User: One tyrosine on this target touches four binder side chains at once, from two helices and the tail. The target is a bacterial gamma-glutamylcyclotransferase AIG2-like domain-containing protein, and the design is an 84-residue minibinder.

Target: MSEQWYFAYGSNLDAQQMGHRTVDFKEARRARLQGYRLTFNKRGNDGTGKANIVRDPSGVVWGVAYLCSSDRLERMDRYEGIPGGHYRRQQVQVRSDEGEVIEAMTYVAGDSFIDDSLIPSEGYLQGILKGAREHGLPPDYIHQIEAMGLGG

Starting binder: LASVQELMFRIDQLKSEYAKRAEDAMFDWNYALSKSPEAQRSARSNLIRAADNLVRVGSDAADTLRDDILNYLRYAPVESLFRA

Predicted structure:
């Protein structure tokens, strides 16, 4: 069964959500994506902002690279609304704590779902923060995420 | 009222052809929420039918799940399944 790396930066940082979606993984490595910044400009069905990444030459997005089988990531595609255009897959290069470059896929918002006026709901944001703390993402990065919930 | 995320997990745990149909119908409903009223009405009808068929699994878990899906549709706070 083929395997590939998936870089999570949003609600899939939360181990409970990964378990509920039954997206098993063999490895999880803390990683960073340079040249992007985290935003909440993906329009959810509830009208609130969901996580997205956009190019920013000075930015860094922290997350986790999960090593998953391809069939598990096909399942994740359904949960990320690929058939409906909510998110699309994008290939990225992320760096582990040790500096190793990992070629990974990630999800980025579909163009028709981008809305820069939105903010995340408190519950959604707390799920991201829970996952970020579980994986030990940098404290300054976690503080940035907290501040984004106050006005994005 | 059960969240859409909790319902999807419970559907997956049934490991049944009927549950697979309900899963497909739940995803289709969530895709339809950004589509026309006609698409939403069609997806809603299909989900009601798929939920009713869960009783054919013959377990208390499936019967309760059917009821909870129908309550979700009846009182549905719009929730986002697609939330990276």
């Amino acid at each position: 069964m083929s395997e590939q790396w998936y870089f999570a930066y949003g609600s899939n940082l939360d181990a409970q959500q990964m378990g509920h979606r039954t997206v098993d993984f063999k490895e999880a490595r803390r990683a960073r994506l340079q040249g992007y910044r985290l935003t909440f400009n993906k329009r959810g069905n509830d009208g609130t902002g969901k996580a997205n990444i956009v190019r920013d030459p000075s930015g860094v997005v922290w997350g986790v690279a999960y090593l998953c089988s391809s069939d598990r990531l096909e399942r994740m595609d359904r949960y990320e609304g690929i058939p409906g255009g909510h998110y699309r897959r994008q290939q990225v290069q992320v760096r582990s704590d040790e500096g190793e470059v990992i070629e990974a896929m990630t999800y980025v918002a579909g163009d028709s779902f981008i809305d820069d006026s939105l903010i995340p709901s408190e519950g959604y944001l707390q799920g991201i923060l829970k996952g970020a703390r579980e994986h030990g993402l940098p404290p300054d990065y976690i503080h940035q995420i907290e501040a984004m919930g106050l006005g994005g | 009222l059960a969240s859409v995320q909790e319902l999807m997990f419970r559907i997956d745990q049934l490991k049944s052809e009927y549950a697979k149909r309900a899963e497909d119908a739940m995803f289709d409903w969530n895709y339809a929420l950004s589509k026309s009223p006609e698409a939403q009405r069609s997806a809603r009808s299909n989900l009601i039918r798929a939920a009713d068929n869960l009783v054919r699994v013959g377990s208390d878990a499936a019967d309760t799940l059917r009821d909870d899906i129908l309550n979700y549709l009846r009182y549905a706070p719009v929730e986002s399944l697609f939330r990276a």

How do they fit together?

Reply: That residue is the target's Tyr79, met by the binder's Met8 in helix 1, Phe27 in helix 2, and Leu81 and Phe82 in the tail loop. All structures and outcomes here are computed predictions about the interface, not measurements. Each candidate is built on and compared with the reference, the best design so far.

User: What about glutamate in place of Pro37 and glycine in place of Val78?

Reply: Pro37, in helix 3, has no lasting target contact, while the tail's Val78 rests against target Asn45. The pair is predicted to be tolerated, with no gain, and is not kept. Glu37 finds no partner, and Gly78 forms a backbone hydrogen bond with target Asp46, perhaps offsetting the tail's lost contacts with target Gly44 and Tyr124.

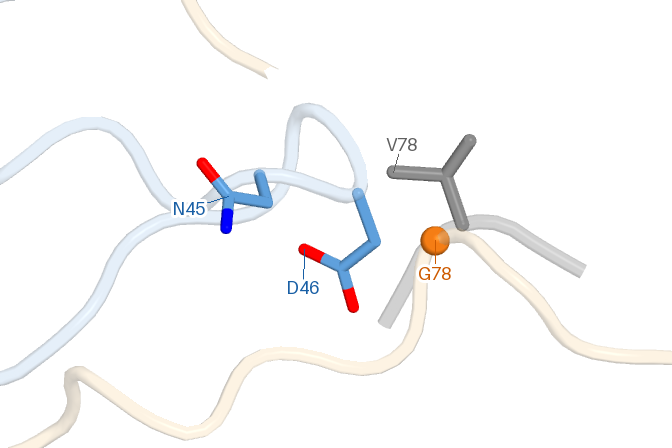
Glycine in place of Val78 beside target Asn45 and Asp46, with the old side chain gray, the new residue orange and the target blue. Each close-up shows one of several predicted models, with close polar atoms joined by dashes; a bond that most other predictions lack is treated as absent in the text.

User: And glycine in place of Lys15?

Reply: This loop lysine makes no steady contact with the target. Computed binding goes up, and this becomes the reference. Gly15 makes none either, but binder Val78 and Ser80 gain hydrogen bonds to target Asp46. Glycine may let the loop settle differently, though no direct contact explains the gain.

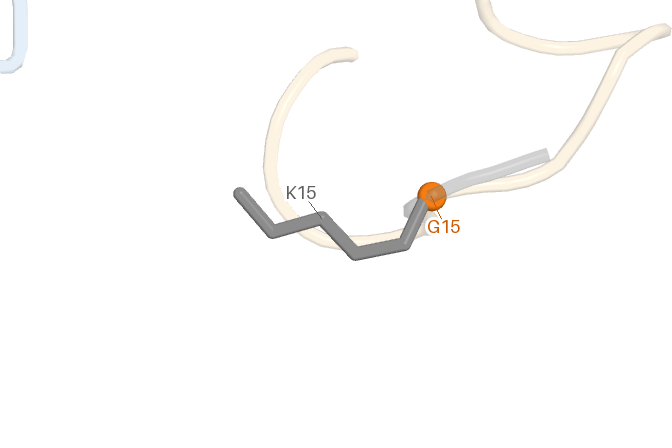
Glycine in place of Lys15, with no target residue near enough to draw.

User: What of leucine in place of Val78 and methionine in place of Phe82?

Reply: Val78 bonds backbone to backbone with target Asp46. Phe82 nestles among target Tyr79, Glu80, Gly81 and His86, its backbone bonded to Lys42. The predicted effect is strongly negative. No reliable bound arrangement emerges; flexible methionine may replace the flat ring poorly, but either substitution could be responsible.

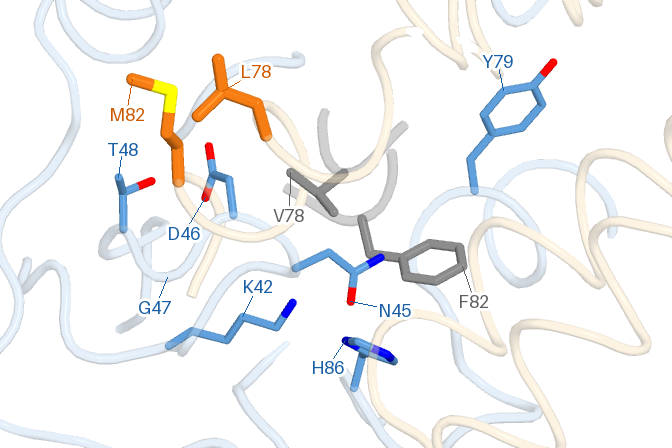
Methionine in place of Phe82 and leucine in place of Val78, overlaid on the reference pose near target Lys42, Asp46, Tyr79 and His86.

User: How about glutamate in place of Met8 and phenylalanine in place of Leu33?

Reply: Met8 lies against target Tyr79, and Leu33, in helix 2, against target Asn45. This candidate is far less likely to bind, by the model, and cannot be placed with confidence. A charge beside the tyrosine ring or crowding at the asparagine could be the cause.

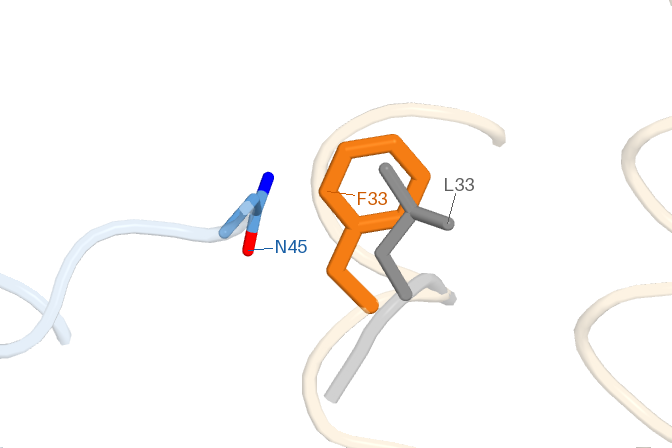
Phenylalanine in place of Leu33, overlaid on the reference pose beside target Asn45.

User: What happens with glutamine in place of Asn30 and aspartate in place of Ser80?

Reply: Asn30, in helix 2, bonds through its backbone to target Asn45. The tail's Ser80 hydrogen-bonds to target Asn45 and Asp46. The pair is predicted to be advantageous, and both join the reference. Gln30 keeps its bond, while Asp80 bonds to both backbone and side chain of target Asn45 and touches Lys50. Binder Arg83 also gains a backbone bond to target Glu80. These gains plausibly outweigh placing an acid near target Asp46, though neither substitution is isolated.

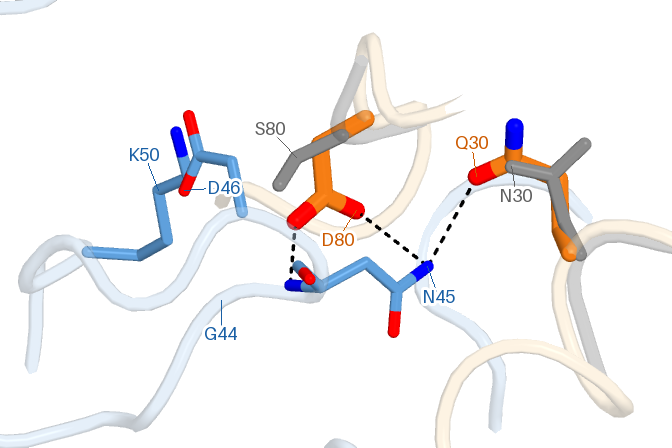
Aspartate in place of Ser80 and glutamine in place of Asn30, with target Gly44, Asn45, Asp46 and Lys50.

User: And tyrosine in place of Leu81?

Reply: Leu81 leans on target Tyr79, with its backbone bonded to target Arg21. Computed binding goes down sharply. Tyrosine retains both interactions, so the contacts do not explain the drop; a larger aromatic side chain may fit this spot less comfortably.

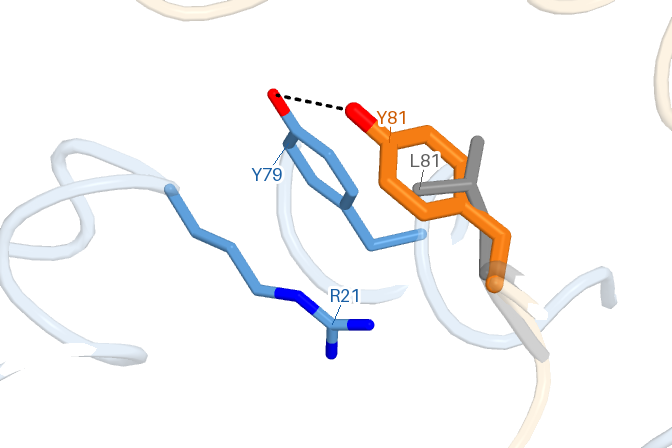
Tyrosine in place of Leu81, with target Arg21 and Tyr79.

User: What does arginine in place of Phe9 do?

Reply: Phe9, in helix 1, covers target His20 and Thr22. The substitution is predicted to be very damaging. Arginine still reaches the histidine but loses the threonine, suggesting that this patch prefers a broad nonpolar ring to a flexible, charged chain.

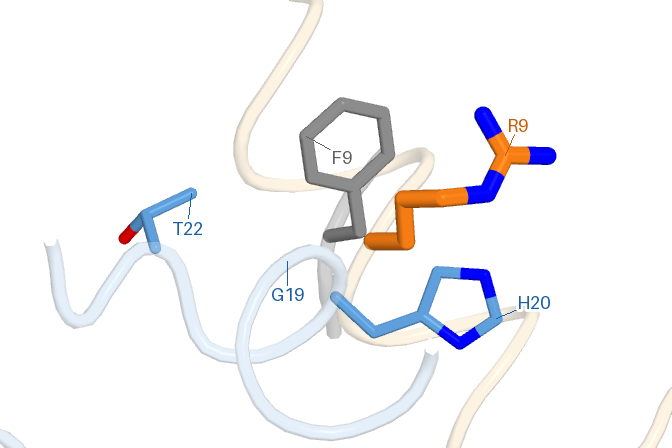
Arginine in place of Phe9, with target Gly19, His20 and Thr22.

User: And asparagine in place of Ser34?

Reply: Ser34, in helix 2, touches target Phe113. Computed binding is about level, so serine stays. Asparagine keeps that contact and adds a hydrogen bond to target Asn45, which may only repay the cost of taking the amide out of water.

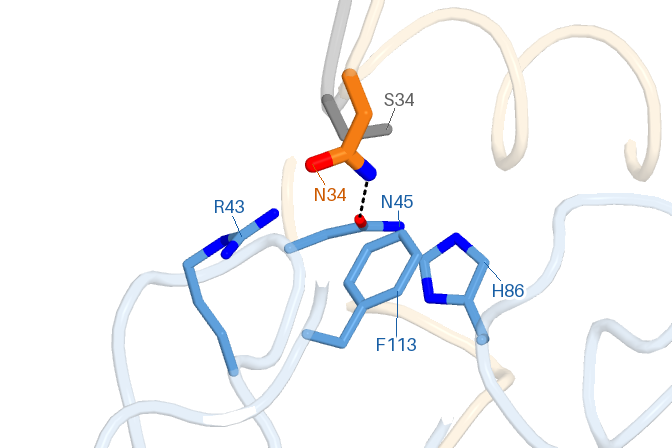
Asparagine in place of Ser34, with target Arg43, Asn45, His86 and Phe113.

User: What about tyrosine in place of Gln5 and valine in place of Asp80?

Reply: Gln5, in helix 1, touches target Gln17 and hydrogen-bonds to Arg21, while Asp80 bonds to target Asn45. By the model, this candidate is much less likely to bind. Both new residues touch the target, but those hydrogen bonds vanish, as do tail backbone bonds to target Arg21 and Ser11. Losing this polar network probably costs more than the packing returns.

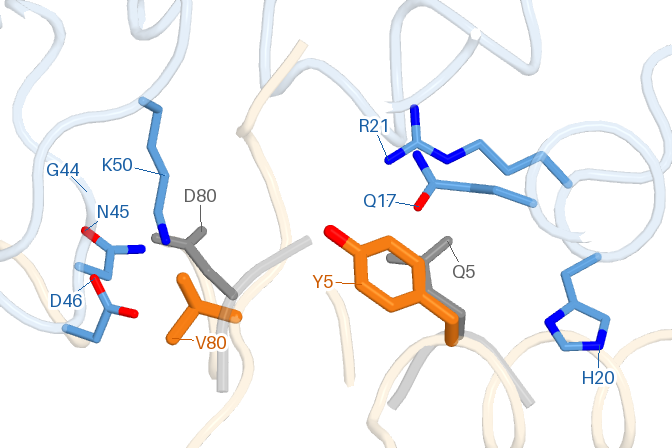
Valine in place of Asp80 and tyrosine in place of Gln5, with target Gln17, Arg21, Asn45 and Asp46.

User: How does histidine in place of Ala84 fare?

Reply: This terminal alanine touches target Tyr87, and its backbone bonds to target Ser11 and Glu80. The predicted effect is negative. Histidine additionally reaches target Tyr6, Tyr9 and Tyr107, but binder Arg83 loses backbone bonds to target Glu80 and Tyr124. The ring seems to win its contacts by displacing its neighbor.

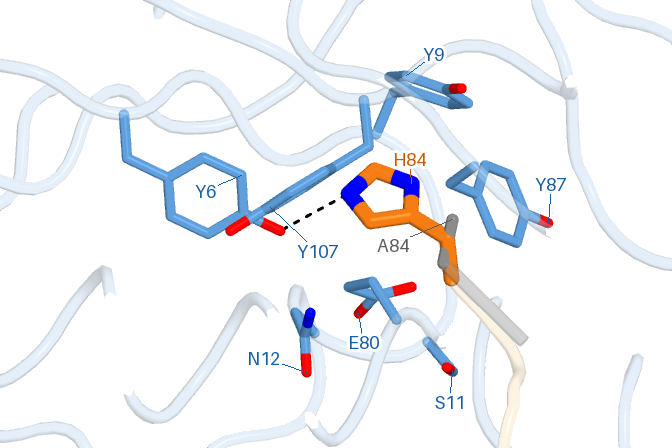
Histidine in place of Ala84, with target Tyr6, Tyr9, Ser11, Glu80, Tyr87 and Tyr107.

User: What of asparagine in place of Asp12, glutamine in place of Leu81 and glutamate in place of Phe82?

Reply: Asp12, in helix 1, forms a salt bridge with target Arg75, and the other two lie against target Tyr79. Computed binding goes down steeply, leaving no dependable pose. Removing a charge pair while making two hydrophobic contacts polar is a likely cause, although their shares cannot be separated.

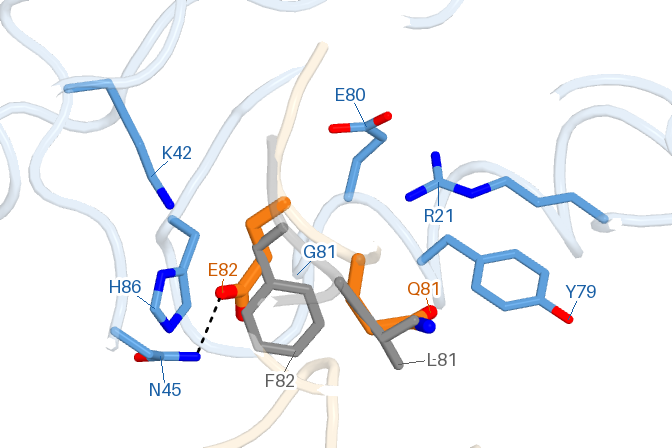
Glutamate in place of Phe82 and glutamine in place of Leu81, overlaid on the reference pose near target Arg21, Tyr79, Glu80 and His86.

User: And serine in place of Glu6?

Reply: Glu6, in helix 1, rests on target His20. The predicted effect is neutral, and the reference stands. Serine only grazes the histidine, which suggests that this contact contributes little.

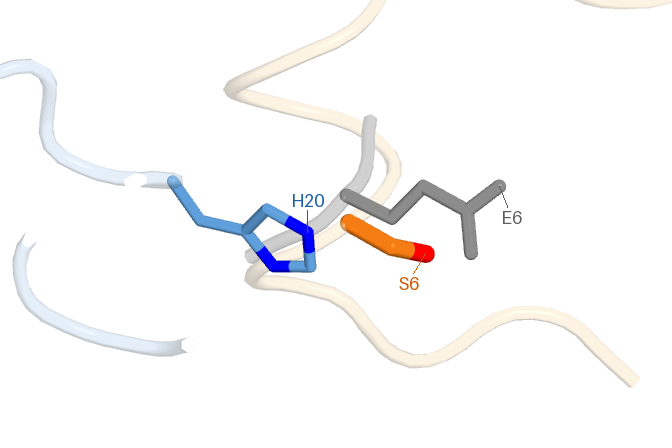
Serine in place of Glu6, beside target His20.

User: What about proline in place of Glu6, glutamate in place of Ser34 and phenylalanine in place of Leu81?

Reply: The originals touch target His20, Phe113 and Tyr79, respectively. The combination is predicted to be damaging. Those contacts persist, but binder Gln30 loses its backbone bond to target Asn45. Proline may strain helix 1, or a ring at binder position 81 may again fit poorly.

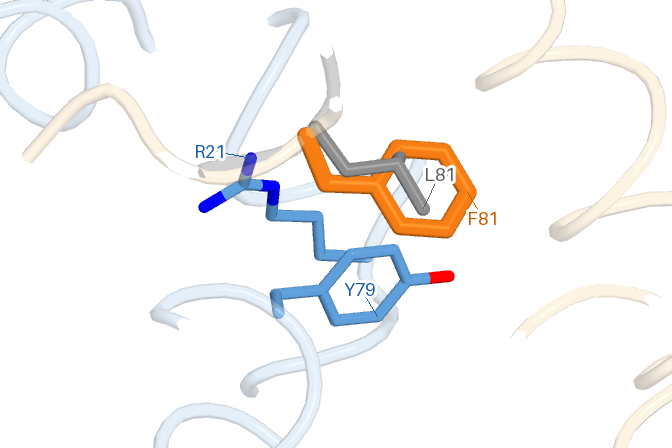
Phenylalanine in place of Leu81, with target Arg21 and Tyr79.

User: How about lysine in place of Glu23 and tyrosine in place of Phe82?

Reply: Glu23, in helix 2, forms salt bridges with target Arg75 and Arg78, and Phe82 sits by target Tyr79 and His86. Binding is far less likely, by the model, and no trustworthy placement results. The arginines would be expected to repel lysine, and the added hydroxyl may also be hard to accommodate.

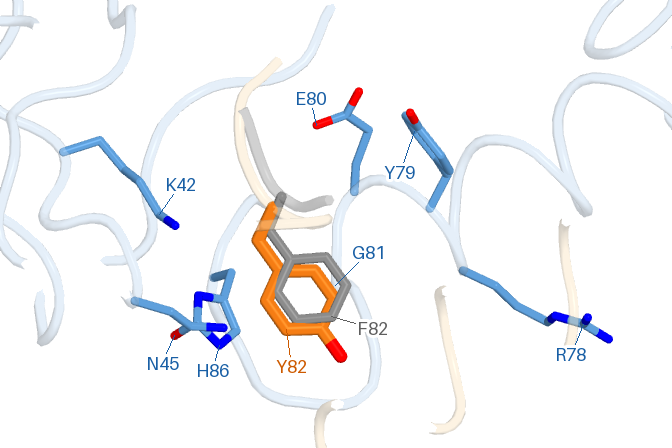
Tyrosine in place of Phe82, overlaid on the reference pose near target Tyr79, Glu80, Gly81 and His86.

User: What follows from tyrosine in place of Phe27, methionine in place of Tyr31 and asparagine in place of Arg83?

Reply: In helix 2, Phe27 touches target Arg78 and Tyr79, and Tyr31 touches target Pro83 and Gly84. The tail's Arg83 lies against target Lys50 and Tyr124 and bonds to Gln17, close to the like-charged Arg21. The predicted effect is heavily negative. Asn83 gains hydrogen bonds and Met31 keeps the old contacts, but Tyr27 loses target Tyr79, and binder Glu23 loses its bridge to target Arg78. A loosened helix 2 may be responsible.

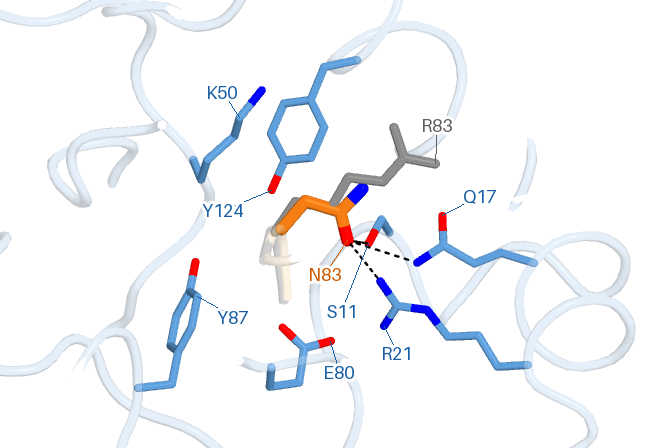
Asparagine in place of Arg83, with target Ser11, Gln17, Arg21, Lys50 and Tyr124.

User: And tryptophan in place of Asp24, alanine in place of Phe27 and asparagine in place of Tyr31?

Reply: Asp24 pairs with target Arg78, and the two rings on the same helix cover target Arg78, Tyr79, Pro83 and Gly84. The set is predicted to be severely damaging. The binder finds no convincing position, plausibly because one helix face gives up a salt bridge and much of its packing together.

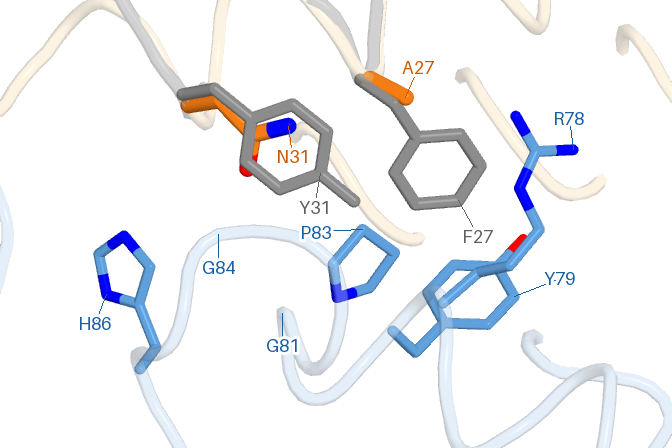
Asparagine in place of Tyr31 and alanine in place of Phe27, overlaid on the reference pose near target Arg78, Tyr79, Pro83 and Gly84.

User: What of leucine in place of Tyr31, asparagine in place of Val78 and isoleucine in place of Arg83?

Reply: Tyr31 meets target Pro83 and Gly84, Val78 now touches target Asp46, and Arg83 sits by target Arg21, Lys50 and Tyr124. The predicted effect is positive, and all three enter the reference. Leu31 retains target Pro83, and Asn78 retains target Asp46. Ile83 fits against target Ser11, Lys50 and Tyr124, keeping backbone bonds to Glu80 and Tyr124. Relief of charge repulsion may help, but no substitution can be credited alone.

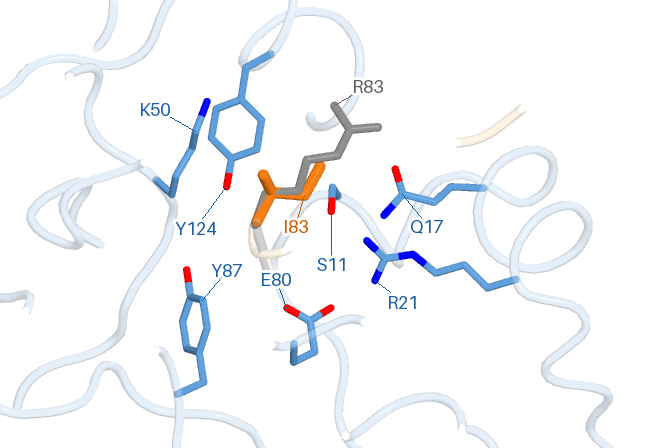
Isoleucine in place of Arg83, with target Ser11, Arg21, Lys50, Glu80 and Tyr124.

User: And leucine in place of Phe9 with lysine in place of Phe82?

Reply: Phe9 covers target His20 and Thr22, and Phe82 occupies the hollow beside target Tyr79. Computed binding goes down. Leu9 loses the threonine, while Lys82 gains a hydrogen bond to target Asn45 but loses target Tyr79 and Lys42. Reduced aromatic packing at either position could account for it.

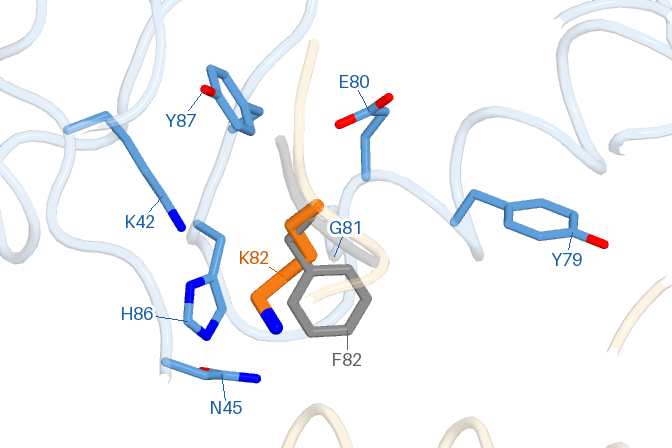
Lysine in place of Phe82, with target Lys42, Asn45, Tyr79, Glu80 and His86.

User: Which design comes out best overall?

Reply: It carries glycine in place of Lys15, glutamine in place of Asn30, leucine in place of Tyr31, asparagine in place of Val78, aspartate in place of Ser80 and isoleucine in place of Arg83. By the model, it is far more likely to bind than the starting design, and its interface is confidently predicted.

Final binder: LASVQELMFRIDQLGSEYAKRAEDAMFDWQLALSKSPEAQRSARSNLIRAADNLVRVGSDAADTLRDDILNYLRYAPNEDLFIA

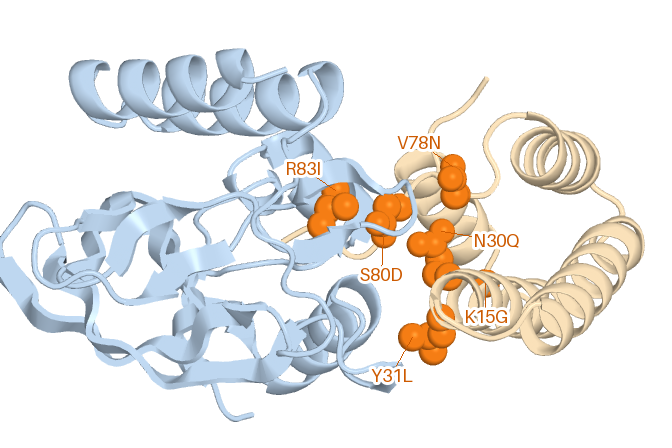
The whole final complex, with the target pale blue, the binder pale orange and side chains that differ from the start as orange spheres.

User: So what does this target want from a binder?

Reply: The predictions favor hydrophobic side chains around target Tyr79, supplied by binder Met8, Phe27, Leu81 and Phe82, plus Phe9 over target His20 and Thr22. They also favor keeping binder Asp12, Glu23 and Asp24 acidic opposite target Arg75 and Arg78. In the tail, the preferred pattern is a hydrogen-bonding aspartate at 80 facing target Asn45, a nonpolar isoleucine at 83 and a small alanine at 84, with the backbone free to bond to the target.

Single substitutions argue most directly against arginine at binder position 9, tyrosine at 81 and histidine at 84. They support glycine at 15 and show some latitude at 6 and 34. The other preferences rest on combined substitutions and are less certain, but they advise against making the hydrophobic cluster polar, facing the target's arginines with positive charge, or trading the tail's hydrogen bonds for bulk.